# An Antibody Interface, One Substitution at a Time

The target is a CarboxypepD_reg-like domain-containing protein from Bacteroidota, and the binder is an antibody Fv with a heavy and a light chain. Every structure here is a model, and every outcome is a computed shift in binding that nobody has measured. Residues are numbered sequentially along each chain.

Target sequence: MWEISMDIIDLSKKSISGKIFNSKTKEPLINAKLTLSVEQNGSTKKIALISNENGIYQAELNGKLKKIEVEYIAYRNLKIDVEKL

Starting antibody, the first parent sequence: VH: EVQLQQSGPELVKPGASVKISCKTSGYTLPVPYSYWVKQSLGKSLEWIGGNHTNTGTATYKQFFKGKATLTVDKSSSTAYMELRSLTSEDSAVYYCARYAFSPGSNMFFWGQGTSVTVSS VL: DIVMTQSQKFMSTSVGDRVSVTCKSSQNVDTNVAWYQQKPGQSPKALIYSASTRFSGVPDHFTGSGSGTDFTLTISNVQSADLAEYFCQQTSDAVFTFGGGTKLEIK

Here is the predicted structure of the unmutated complex.
Amino acid sequence: MWEISMDIIDLSKKSISGKIFNSKTKEPLINAKLTLSVEQNGSTKKIALISNENGIYQAELNGKLKKIEVEYIAYRNLKIDVEKL
Amino acid sequence: EVQLQQSGPELVKPGASVKISCKTSGYTLPVPYSYWVKQSLGKSLEWIGGNHTNTGTATYKQFFKGKATLTVDKSSSTAYMELRSLTSEDSAVYYCARYAFSPGSNMFFWGQGTSVTVSS
Amino acid sequence: DIVMTQSQKFMSTSVGDRVSVTCKSSQNVDTNVAWYQQKPGQSPKALIYSASTRFSGVPDHFTGSGSGTDFTLTISNVQSADLAEYFCQQTSDAVFTFGGGTKLEIK
């Protein structure tokens, strides 16, 4: 079973960035899909983005980041509850 | 319209090997995932295995380990499946498929299928 | 490996009806389920991914639902062109698996 690892390099009120990689090999995961759940004014909105050719992701946030889901084809999904960090 | 082009039909004898190609010509993402499916006449779809084109790392359904070998030529965007030690049970149509994530709608394409007939 | 079971091999319906094709997984697959349509003599066509999201260009009378282990493809206002076999597939693990298929016939 291959597993996804995620580094959060920068997290601020306005942005998040970091890397997606294979837990064992440390290879960057290219074309991983991240779905960010962001709370705005009492409702939750989702932002989708794709990791680049170096496994790097970056997104602007328009609210409080609550949850991160990461998908990579043929890997177990990674789910992160940001409030539990 | 984007379509995967597979190599033509194969008529072979038991014990032989075949190598089926699957070329992709429409690129919307740099690193697609390719996989292969077997369908015997009148039967369900069987997943054989798949690999990521950037690394060539392959995963196989257990039944097909030792039967199928999946490779990728990244420079030509061509995926290959070699089937070895063929028996009449390997007679089927074989499909390649390509899957890629997108921020909007994910993308999925099938090849036209390659008929393999093992005569005994 | 995760087994995908479509308990109904055949279903009969009439034009204009609403039909539901079911699929059960042997393990929790979250929403990592896709649905395919295959008409006779053709390659499969992708309909649904992530259990409920239609691929681009798929008519909206195809609706996917479910999570965990129980999944349904619903075809509203069935048309003659919907005569086909329908397959579910899980993509939750390194080894994908298909359901056995459900053939939809028009009375």

## Heavy CDR3 and its surroundings

Trial 1 makes one substitution, heavy p.Phe101Tyr, in CDR3. Phe101 lies against target Asn31, Lys33, Glu71, Tyr72 and Ile73, and its backbone hydrogen-bonds to Asn31. The variant is expected to be a stronger binder and becomes the parent sequence. Tyr101 keeps all of those contacts, and its side chain adds a hydrogen bond to the backbone of Ile73. That extra polar contact, made without giving up the aromatic ring, probably explains the gain, although the modelled salt bridge between light Asp30 and target Lys79 is lost.

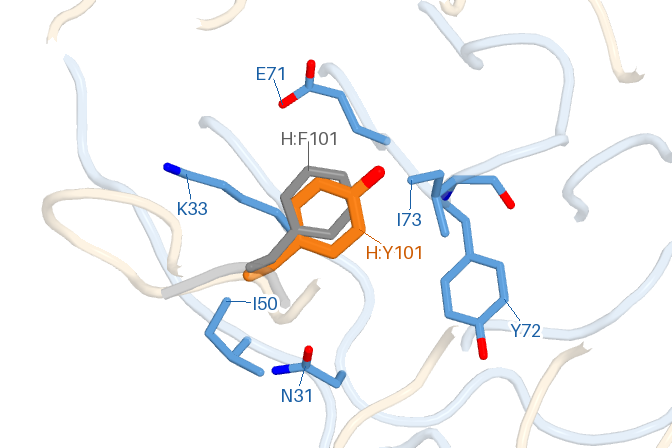
Close-up of heavy p.Phe101Tyr, with the old side chain in gray, the new one in orange and target residues, including Asn31, Lys33, Tyr72 and Ile73, in blue. Each close-up shows one of several predicted models, with close polar atoms joined by dashes; the discussion ignores those that don't recur across predictions.

Trial 2 combines heavy p.His52Pro + light p.Asp93Asn + light p.Phe96Leu. Heavy His52, in CDR2, touches target Tyr72 and Tyr75 and hydrogen-bonds to the backbone of Ile73. Light Asp93 only grazes Met1, while light Phe96 rests on Ile73 and Ala74. Predicted affinity hardly moves, so the parent sequence stays. Pro52 has no lasting contact with the target, but Leu96 covers the same two residues as Phe96. New backbone hydrogen bonds from light Thr91 to Ala74 and light Ser92 to Arg76 may offset what His52 gave.

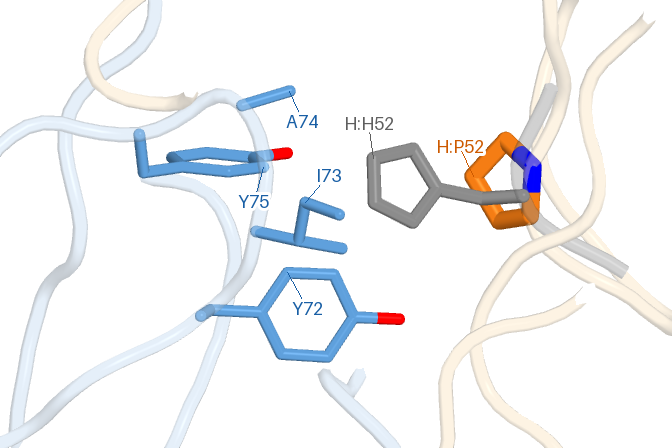
Close-up of heavy p.His52Pro beside target Tyr72, Ile73, Ala74 and Tyr75.

Trial 3 combines heavy p.Gly104Arg + light p.Tyr49Lys + light p.Asp93Lys. The backbone of heavy Gly104 hydrogen-bonds to target Lys33, light Tyr49 comes just within reach of the same lysine, and light Asp93 grazes Met1. The set is predicted to be severely harmful, and the parent sequence stays. The model cannot place this variant reliably, so there are no new contacts to read. Two of the added positive charges fall near Lys33, and repulsion is a plausible cause, but the three changes cannot be separated.

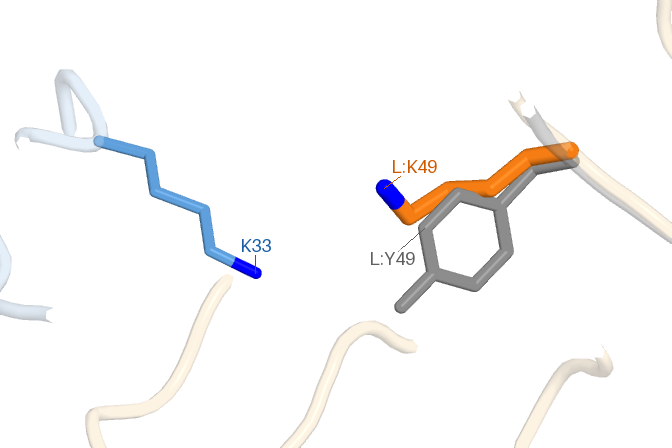
Close-up of light p.Tyr49Lys near target Lys33, with the variant laid onto the earlier design's pose.

## Heavy CDR1 and the light-chain loops

Trial 4 combines heavy p.Pro32Val + light p.Asn32Gln + light p.Ser92Ala. Heavy Pro32, in CDR1, lies against target Asn31 and Tyr72. Light Asn32 has slight contact with Asn77, and light Ser92 with Met1. The variant outperforms its parent in silico, and all three substitutions are carried forward. Val32 keeps the contacts of Pro32. Light Gln32 now hydrogen-bonds to the Asn77 side chain and to the backbones of Tyr75 and Asn77, and light Ala92 reaches Arg76, partly through a backbone hydrogen bond. The longer, polar Gln32 is a likely contributor, though the trial does not isolate it. The salt bridge from light Asp30 to Lys79 also returns.

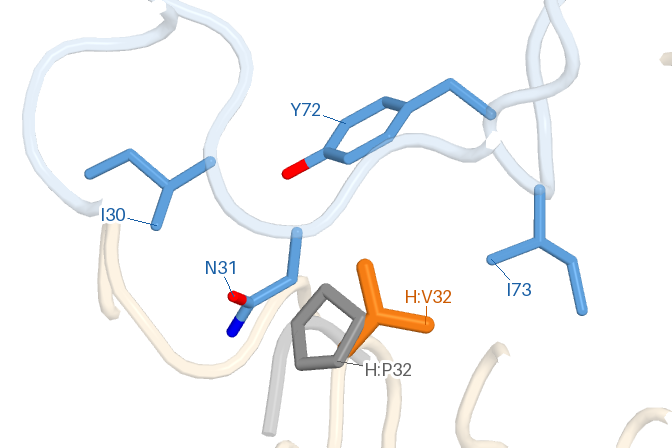
Close-up of heavy p.Pro32Val with target Ile30, Asn31, Tyr72 and Ile73.

Trial 5 combines heavy p.Tyr99Lys + light p.Asn28Phe + light p.Phe96Leu. Heavy Tyr99 sits on target Ile73, the backbone of light Asn28 hydrogen-bonds to Arg76, and light Phe96 covers Ile73 and Ala74. Predicted affinity falls sharply, and the parent sequence stays. Once more the modelled complex is too uncertain to yield contacts. Light Leu96 did no visible harm in trial 2, so suspicion falls on the other two. A charged lysine in place of an aromatic ring suits greasy Ile73 poorly, which may be part of the answer.

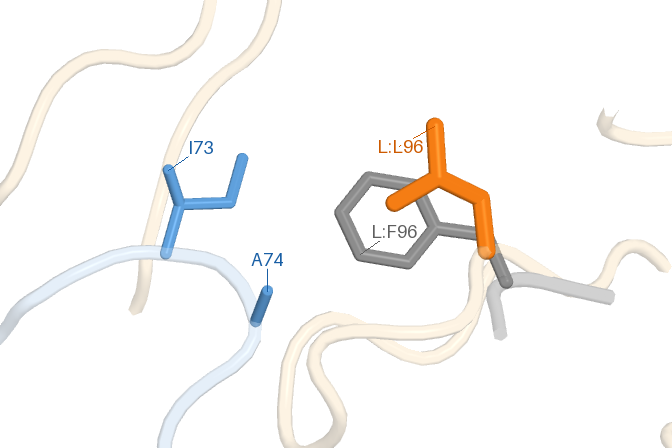
Close-up of light p.Phe96Leu with target Ile73 and Ala74, the variant laid onto the earlier design's pose.

Trial 6 combines heavy p.Pro30Asn + heavy p.His52Glu + light p.Ala92Gly. Heavy Pro30 only brushes target Asn31. His52 touches Tyr72 and Tyr75 and hydrogen-bonds to the backbone of Ile73, while light Ala92 contacts Arg76 and bonds to it through its backbone. The combination is predicted to be harmless, no better and no worse, so the parent sequence stays. Asn30 now rests on Asn31, and Glu52 keeps both tyrosines while bonding to Tyr75 instead of Ile73. Light Gly92 loses its firm hold on Arg76. One hydrogen bond replacing another at position 52 may help to keep the balance.

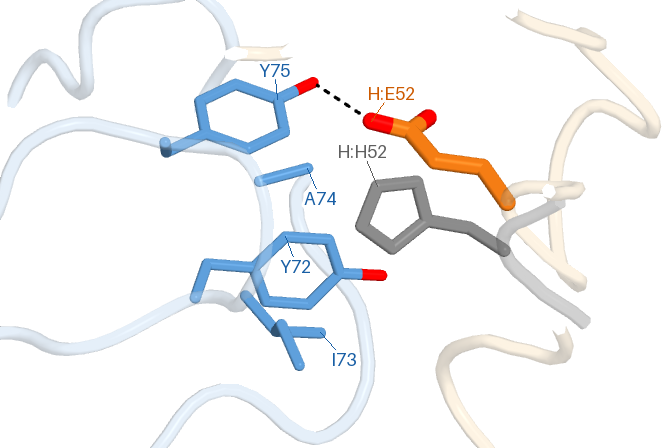
Close-up of heavy p.His52Glu with target Tyr72, Ile73, Ala74 and Tyr75.

Trial 7 combines heavy p.His52Ile + heavy p.Tyr101Trp + heavy p.Ser102Leu. His52 has the contacts just described. Tyr101 touches target Ala32, Lys33, Glu71 and Tyr72 and hydrogen-bonds to the backbone of Ile73, and the backbone of Ser102 bonds to Lys33. This variant is expected to be a far weaker binder, and the parent sequence stays. Ile52 scarcely meets Trp2 and Tyr72, Trp101 keeps only Lys33 and Glu71, and Leu102 has no stable contact. The shared loss of hydrogen bonds probably matters, but no single substitution can be blamed.

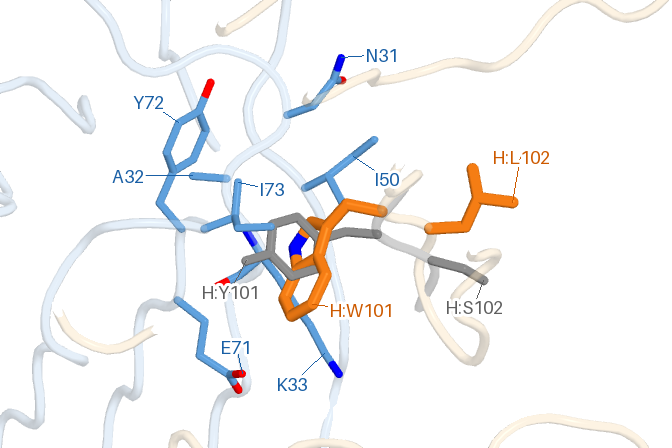
Close-up of heavy p.Tyr101Trp + p.Ser102Leu with target residues including Ala32, Lys33, Glu71, Tyr72 and Ile73.

## Heavy CDR1 and CDR2 beside light CDR3

Trial 8 combines heavy p.Pro30Tyr + heavy p.Asn54His + light p.Phe96Leu. Pro30 grazes target Asn31, Asn54 lies on Ile30, and light Phe96 covers Ile73 and Ala74. Predicted affinity rises, and all three substitutions join the parent sequence. Tyr30 reaches Ile50, His54 keeps Ile30 and adds a hydrogen bond to Asn31, and Leu96 holds the same pair as before. The backbone of heavy Val31 also bonds to Asn31. The larger side chains at 30 and 54 plausibly add contact, but their shares are unknown.

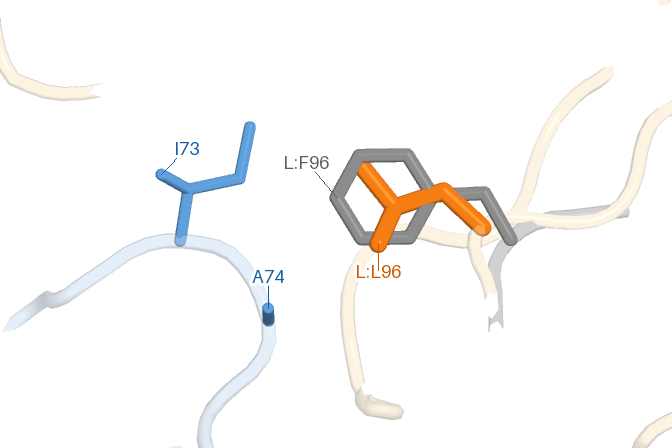
Close-up of light p.Phe96Leu with target Ile73 and Ala74.

Trial 9 combines heavy p.Val32Gln + light p.Thr91Val + light p.Ala94Ser. Heavy Val32 lies against target Asn31, Tyr72 and Ile73. Light Thr91 touches Ile73 and shares a backbone hydrogen bond with Ala74, and light Ala94 touches Trp2. The variant underperforms in silico, and the parent sequence stays. Both light residues keep their contacts. Gln32 hydrogen-bonds to the backbones of Asn31 and Ile73 but keeps side-chain packing only with Tyr72, so a polar group replacing a hydrophobic one is the likelier weakness. His54 also loses its bond to Asn31.

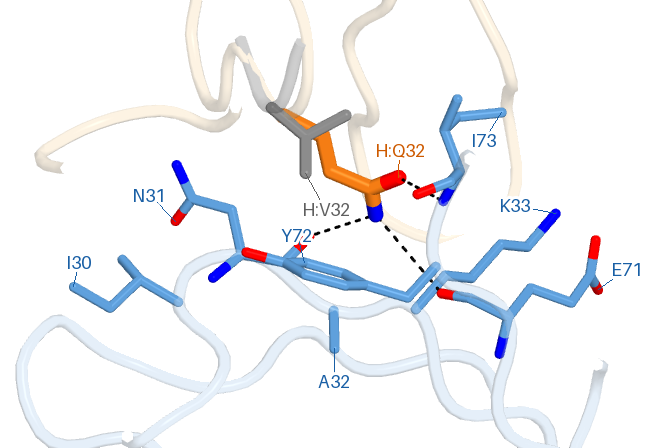
Close-up of heavy p.Val32Gln with target residues including Asn31, Tyr72 and Ile73.

Trial 10 combines heavy p.Tyr30Asn + heavy p.His52Glu + light p.Ala94Pro. Tyr30 contacts target Ile50, His52 touches Trp2, Tyr72 and Tyr75 and bonds to the backbone of Ile73, and light Ala94 meets Trp2. Predicted affinity is essentially unchanged, and the parent sequence stays. Asn30 moves to Asn31, Glu52 touches Tyr72 and hydrogen-bonds to Tyr75, and Pro94 still meets Trp2. The replacement contacts seem to compensate for those lost.

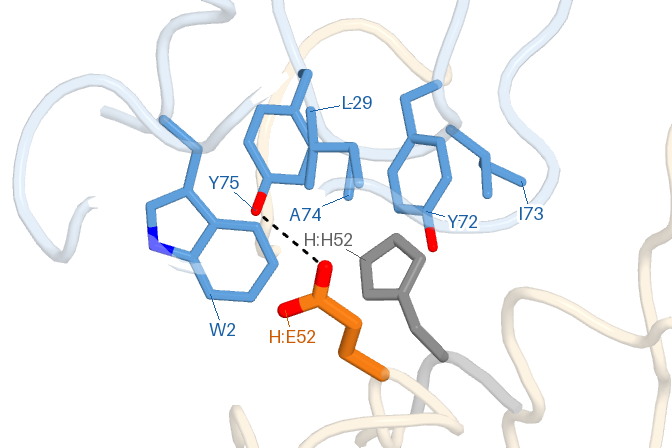
Close-up of heavy p.His52Glu with target residues including Trp2, Tyr72, Ile73 and Tyr75.

Trial 11 is a single substitution, light p.Thr91Ser, at the residue that touches target Ile73 and pairs with Ala74 through its backbone. It is predicted to be neutral, and the parent sequence stays. Ser91 retains both contacts, as might be expected of a similarly small, polar side chain.

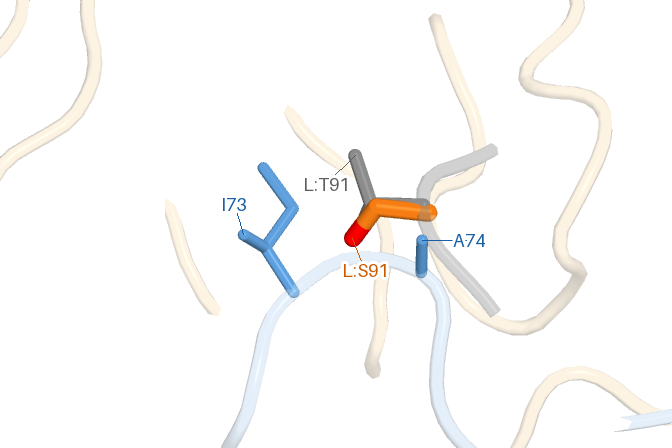
Close-up of light p.Thr91Ser with target Ile73 and Ala74.

Trial 12 combines heavy p.Tyr99Lys + light p.Asp30Lys + light p.Gln32Gly. Tyr99 sits on target Ile73, light Asp30 forms a salt bridge with Lys79, and light Gln32 bonds to Asn77 and to the backbones of Tyr75 and Asn77. The variant is expected to bind far more weakly, and the parent sequence stays. No dependable model of the complex emerges. Placing a lysine opposite Lys79 turns attraction into repulsion, a reasonable suspect among three substitutions.

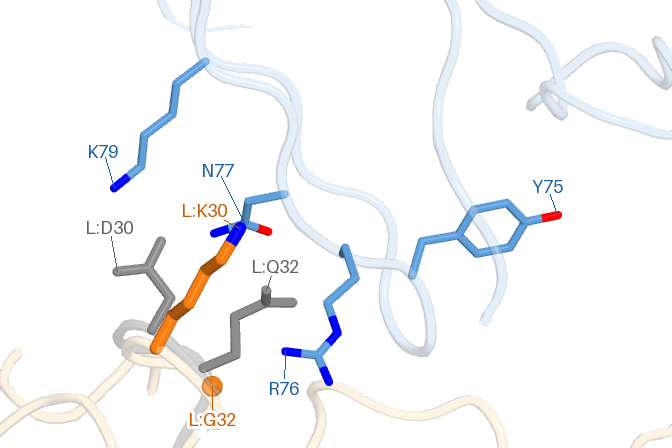
Close-up of light p.Gln32Gly + p.Asp30Lys with target Tyr75, Arg76, Asn77 and Lys79, the variant laid onto the earlier design's pose.

## The edges and the centre

Trial 13 is light p.Gln27Tyr alone. Gln27 just brushes target Arg76. The change makes no clear difference to predicted affinity, and the parent sequence stays. Tyr27 gains contact with Met1, while light Ala92 loses its contact with Arg76, a trade that may explain the even result.

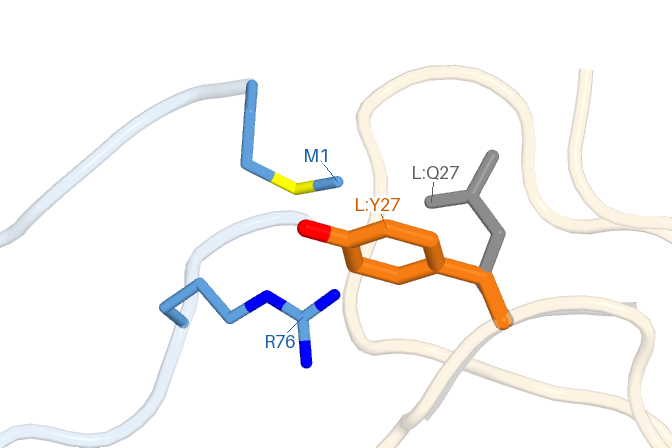
Close-up of light p.Gln27Tyr with target Met1 and Arg76.

Trial 14 combines heavy p.Tyr30His + heavy p.Val31Ser + light p.Asp93Glu. Tyr30 contacts target Ile50, the backbone of Val31 bonds to Asn31, and light Asp93 skims Met1 and Ala74. In silico the variant matches its parent, which stays. His30 and Ser31 preserve the earlier contacts. Glu93 forms a salt bridge with Arg76, as opposite charges allow, yet no overall benefit is predicted. Light Ala94 loses Trp2, which may cancel some of the gain.

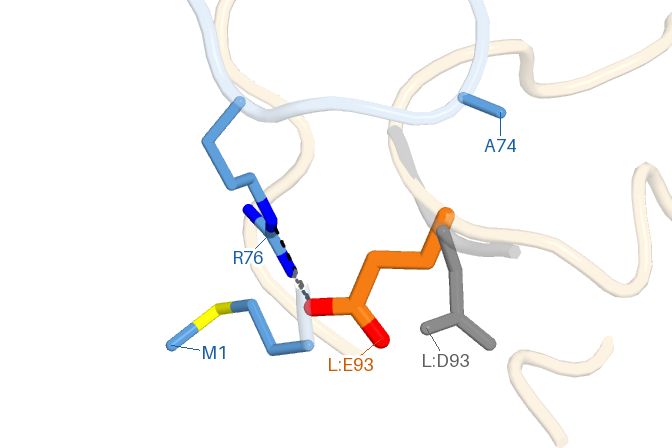
Close-up of light p.Asp93Glu with target Met1, Ala74 and Arg76.

Trial 15 combines heavy p.Tyr30Asn + heavy p.Val31Asp + heavy p.His52Glu. The old residues contact Ile50, bond to Asn31 through the backbone, and engage Trp2, Tyr72, Tyr75 and the Ile73 backbone, respectively. The set is predicted to be harmless, and the parent sequence stays. Asn30 takes over the backbone bond to Asn31, Asp31 merely grazes that residue, and Glu52 bonds to Tyr75. Position 30 appears to cover for position 31.

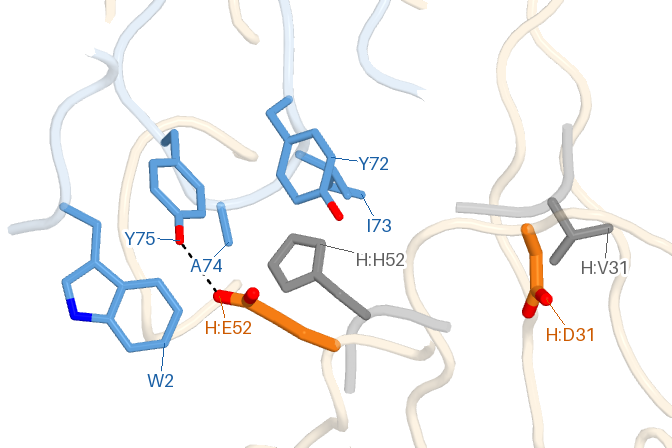
Close-up of heavy p.His52Glu + p.Val31Asp with target residues including Trp2, Tyr72, Ile73 and Tyr75.

Trial 16 combines heavy p.His52Leu + heavy p.Thr55Ser + heavy p.Tyr101Val. His52 and Tyr101 have the contacts already described, and Thr55 lightly touches target Glu27. Predicted affinity decreases, and the parent sequence stays. Ser55 gains a hydrogen bond to Glu27, but Leu52 keeps only Trp2 and Val101 only Lys33. Neither aliphatic side chain can make the hydrogen bond to Ile73 that its predecessor made, a likely shared cause.

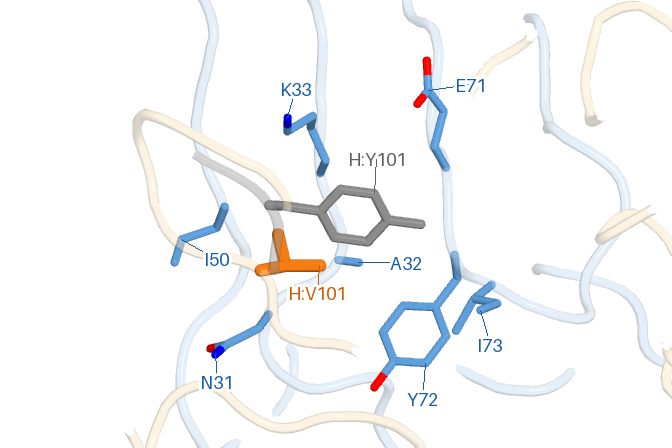
Close-up of heavy p.Tyr101Val with target residues including Ala32, Lys33, Glu71, Tyr72 and Ile73.

Trial 17 combines heavy p.Tyr30Arg + heavy p.Tyr101Leu + light p.Ser50Asp. Tyr30 contacts target Ile50, Tyr101 spans Ala32, Lys33, Glu71 and Tyr72 with its bond to Ile73, and light Ser50 barely reaches Glu71. The variant is expected to be a weaker binder, and the parent sequence stays. Arg30 rests on Asn31, Leu101 shifts to Asn31 and Ile50, and Asp50 makes only faint contact with Asn77. Losing the tyrosine's ring and hydroxyl is a probable cause, though not an isolated one.

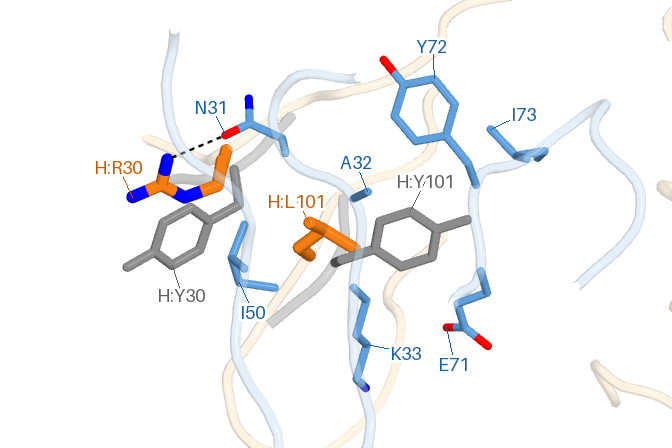
Close-up of heavy p.Tyr101Leu + p.Tyr30Arg with target residues including Asn31, Ile50, Tyr72 and Ile73.

Trial 18 is light p.Asn28Gln alone. The backbone of Asn28 hydrogen-bonds to target Arg76. The substitution is predicted to change nothing of note, and the parent sequence stays. Gln28 makes the same backbone bond, which fits a position where the side chain counts for little.

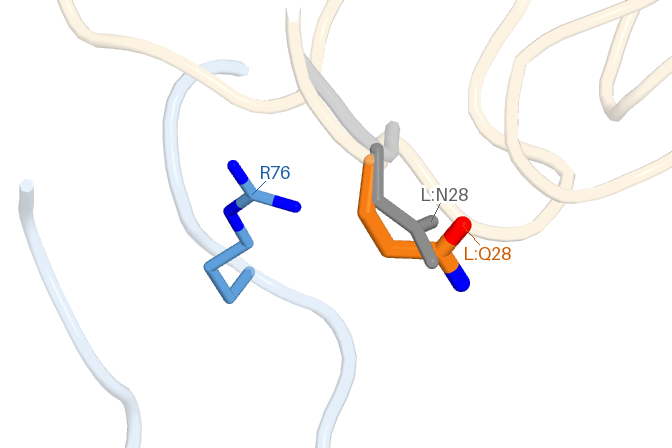
Close-up of light p.Asn28Gln with target Arg76.

The overall best is therefore the variant from trial 8. It differs from the starting antibody by heavy p.Pro30Tyr + p.Pro32Val + p.Asn54His + p.Phe101Tyr and light p.Asn32Gln + p.Ser92Ala + p.Phe96Leu, and its predicted affinity is far higher.

Final antibody: VH: EVQLQQSGPELVKPGASVKISCKTSGYTLYVVYSYWVKQSLGKSLEWIGGNHTHTGTATYKQFFKGKATLTVDKSSSTAYMELRSLTSEDSAVYYCARYAYSPGSNMFFWGQGTSVTVSS VL: DIVMTQSQKFMSTSVGDRVSVTCKSSQNVDTQVAWYQQKPGQSPKALIYSASTRFSGVPDHFTGSGSGTDFTLTISNVQSADLAEYFCQQTADAVLTFGGGTKLEIK

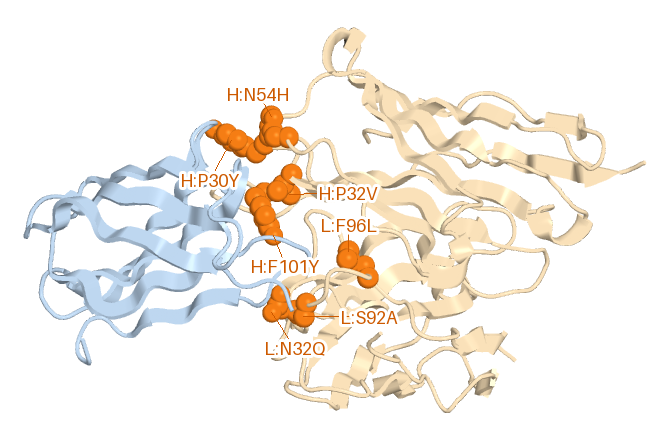
The whole final complex, with the target in pale blue, the binder in pale orange and the side chains that differ from the start as orange spheres.

## What this target wants from a binder

The predictions favor a tyrosine at heavy 101, where an aromatic ring meets Tyr72 and a polar group bonds to the Ile73 backbone. Phenylalanine is predicted to be weaker on its own, while tryptophan, valine and leucine appear only in combinations that lose predicted affinity. Heavy 99 seems to need its tyrosine against Ile73, since both sets containing lysine there fare very badly. Heavy 32 favors a small hydrophobic residue such as valine.

Heavy 52 accepts glutamate in three neutral combinations and proline in one; isoleucine and leucine appear only in losing sets that also alter Tyr101. Heavy 30 is permissive, taking asparagine or histidine as readily as tyrosine, with arginine in doubt.

On the light chain, the predictions favor an acidic residue at 30 to face Lys79 and a long polar one at 32 to reach Asn77. Leucine serves at 96 as well as phenylalanine does, and 27, 28 and 91 each tolerate the one single substitution made there. What to avoid, above all, is extra positive charge near Lys33 and Lys79, though that warning rests on combined substitutions.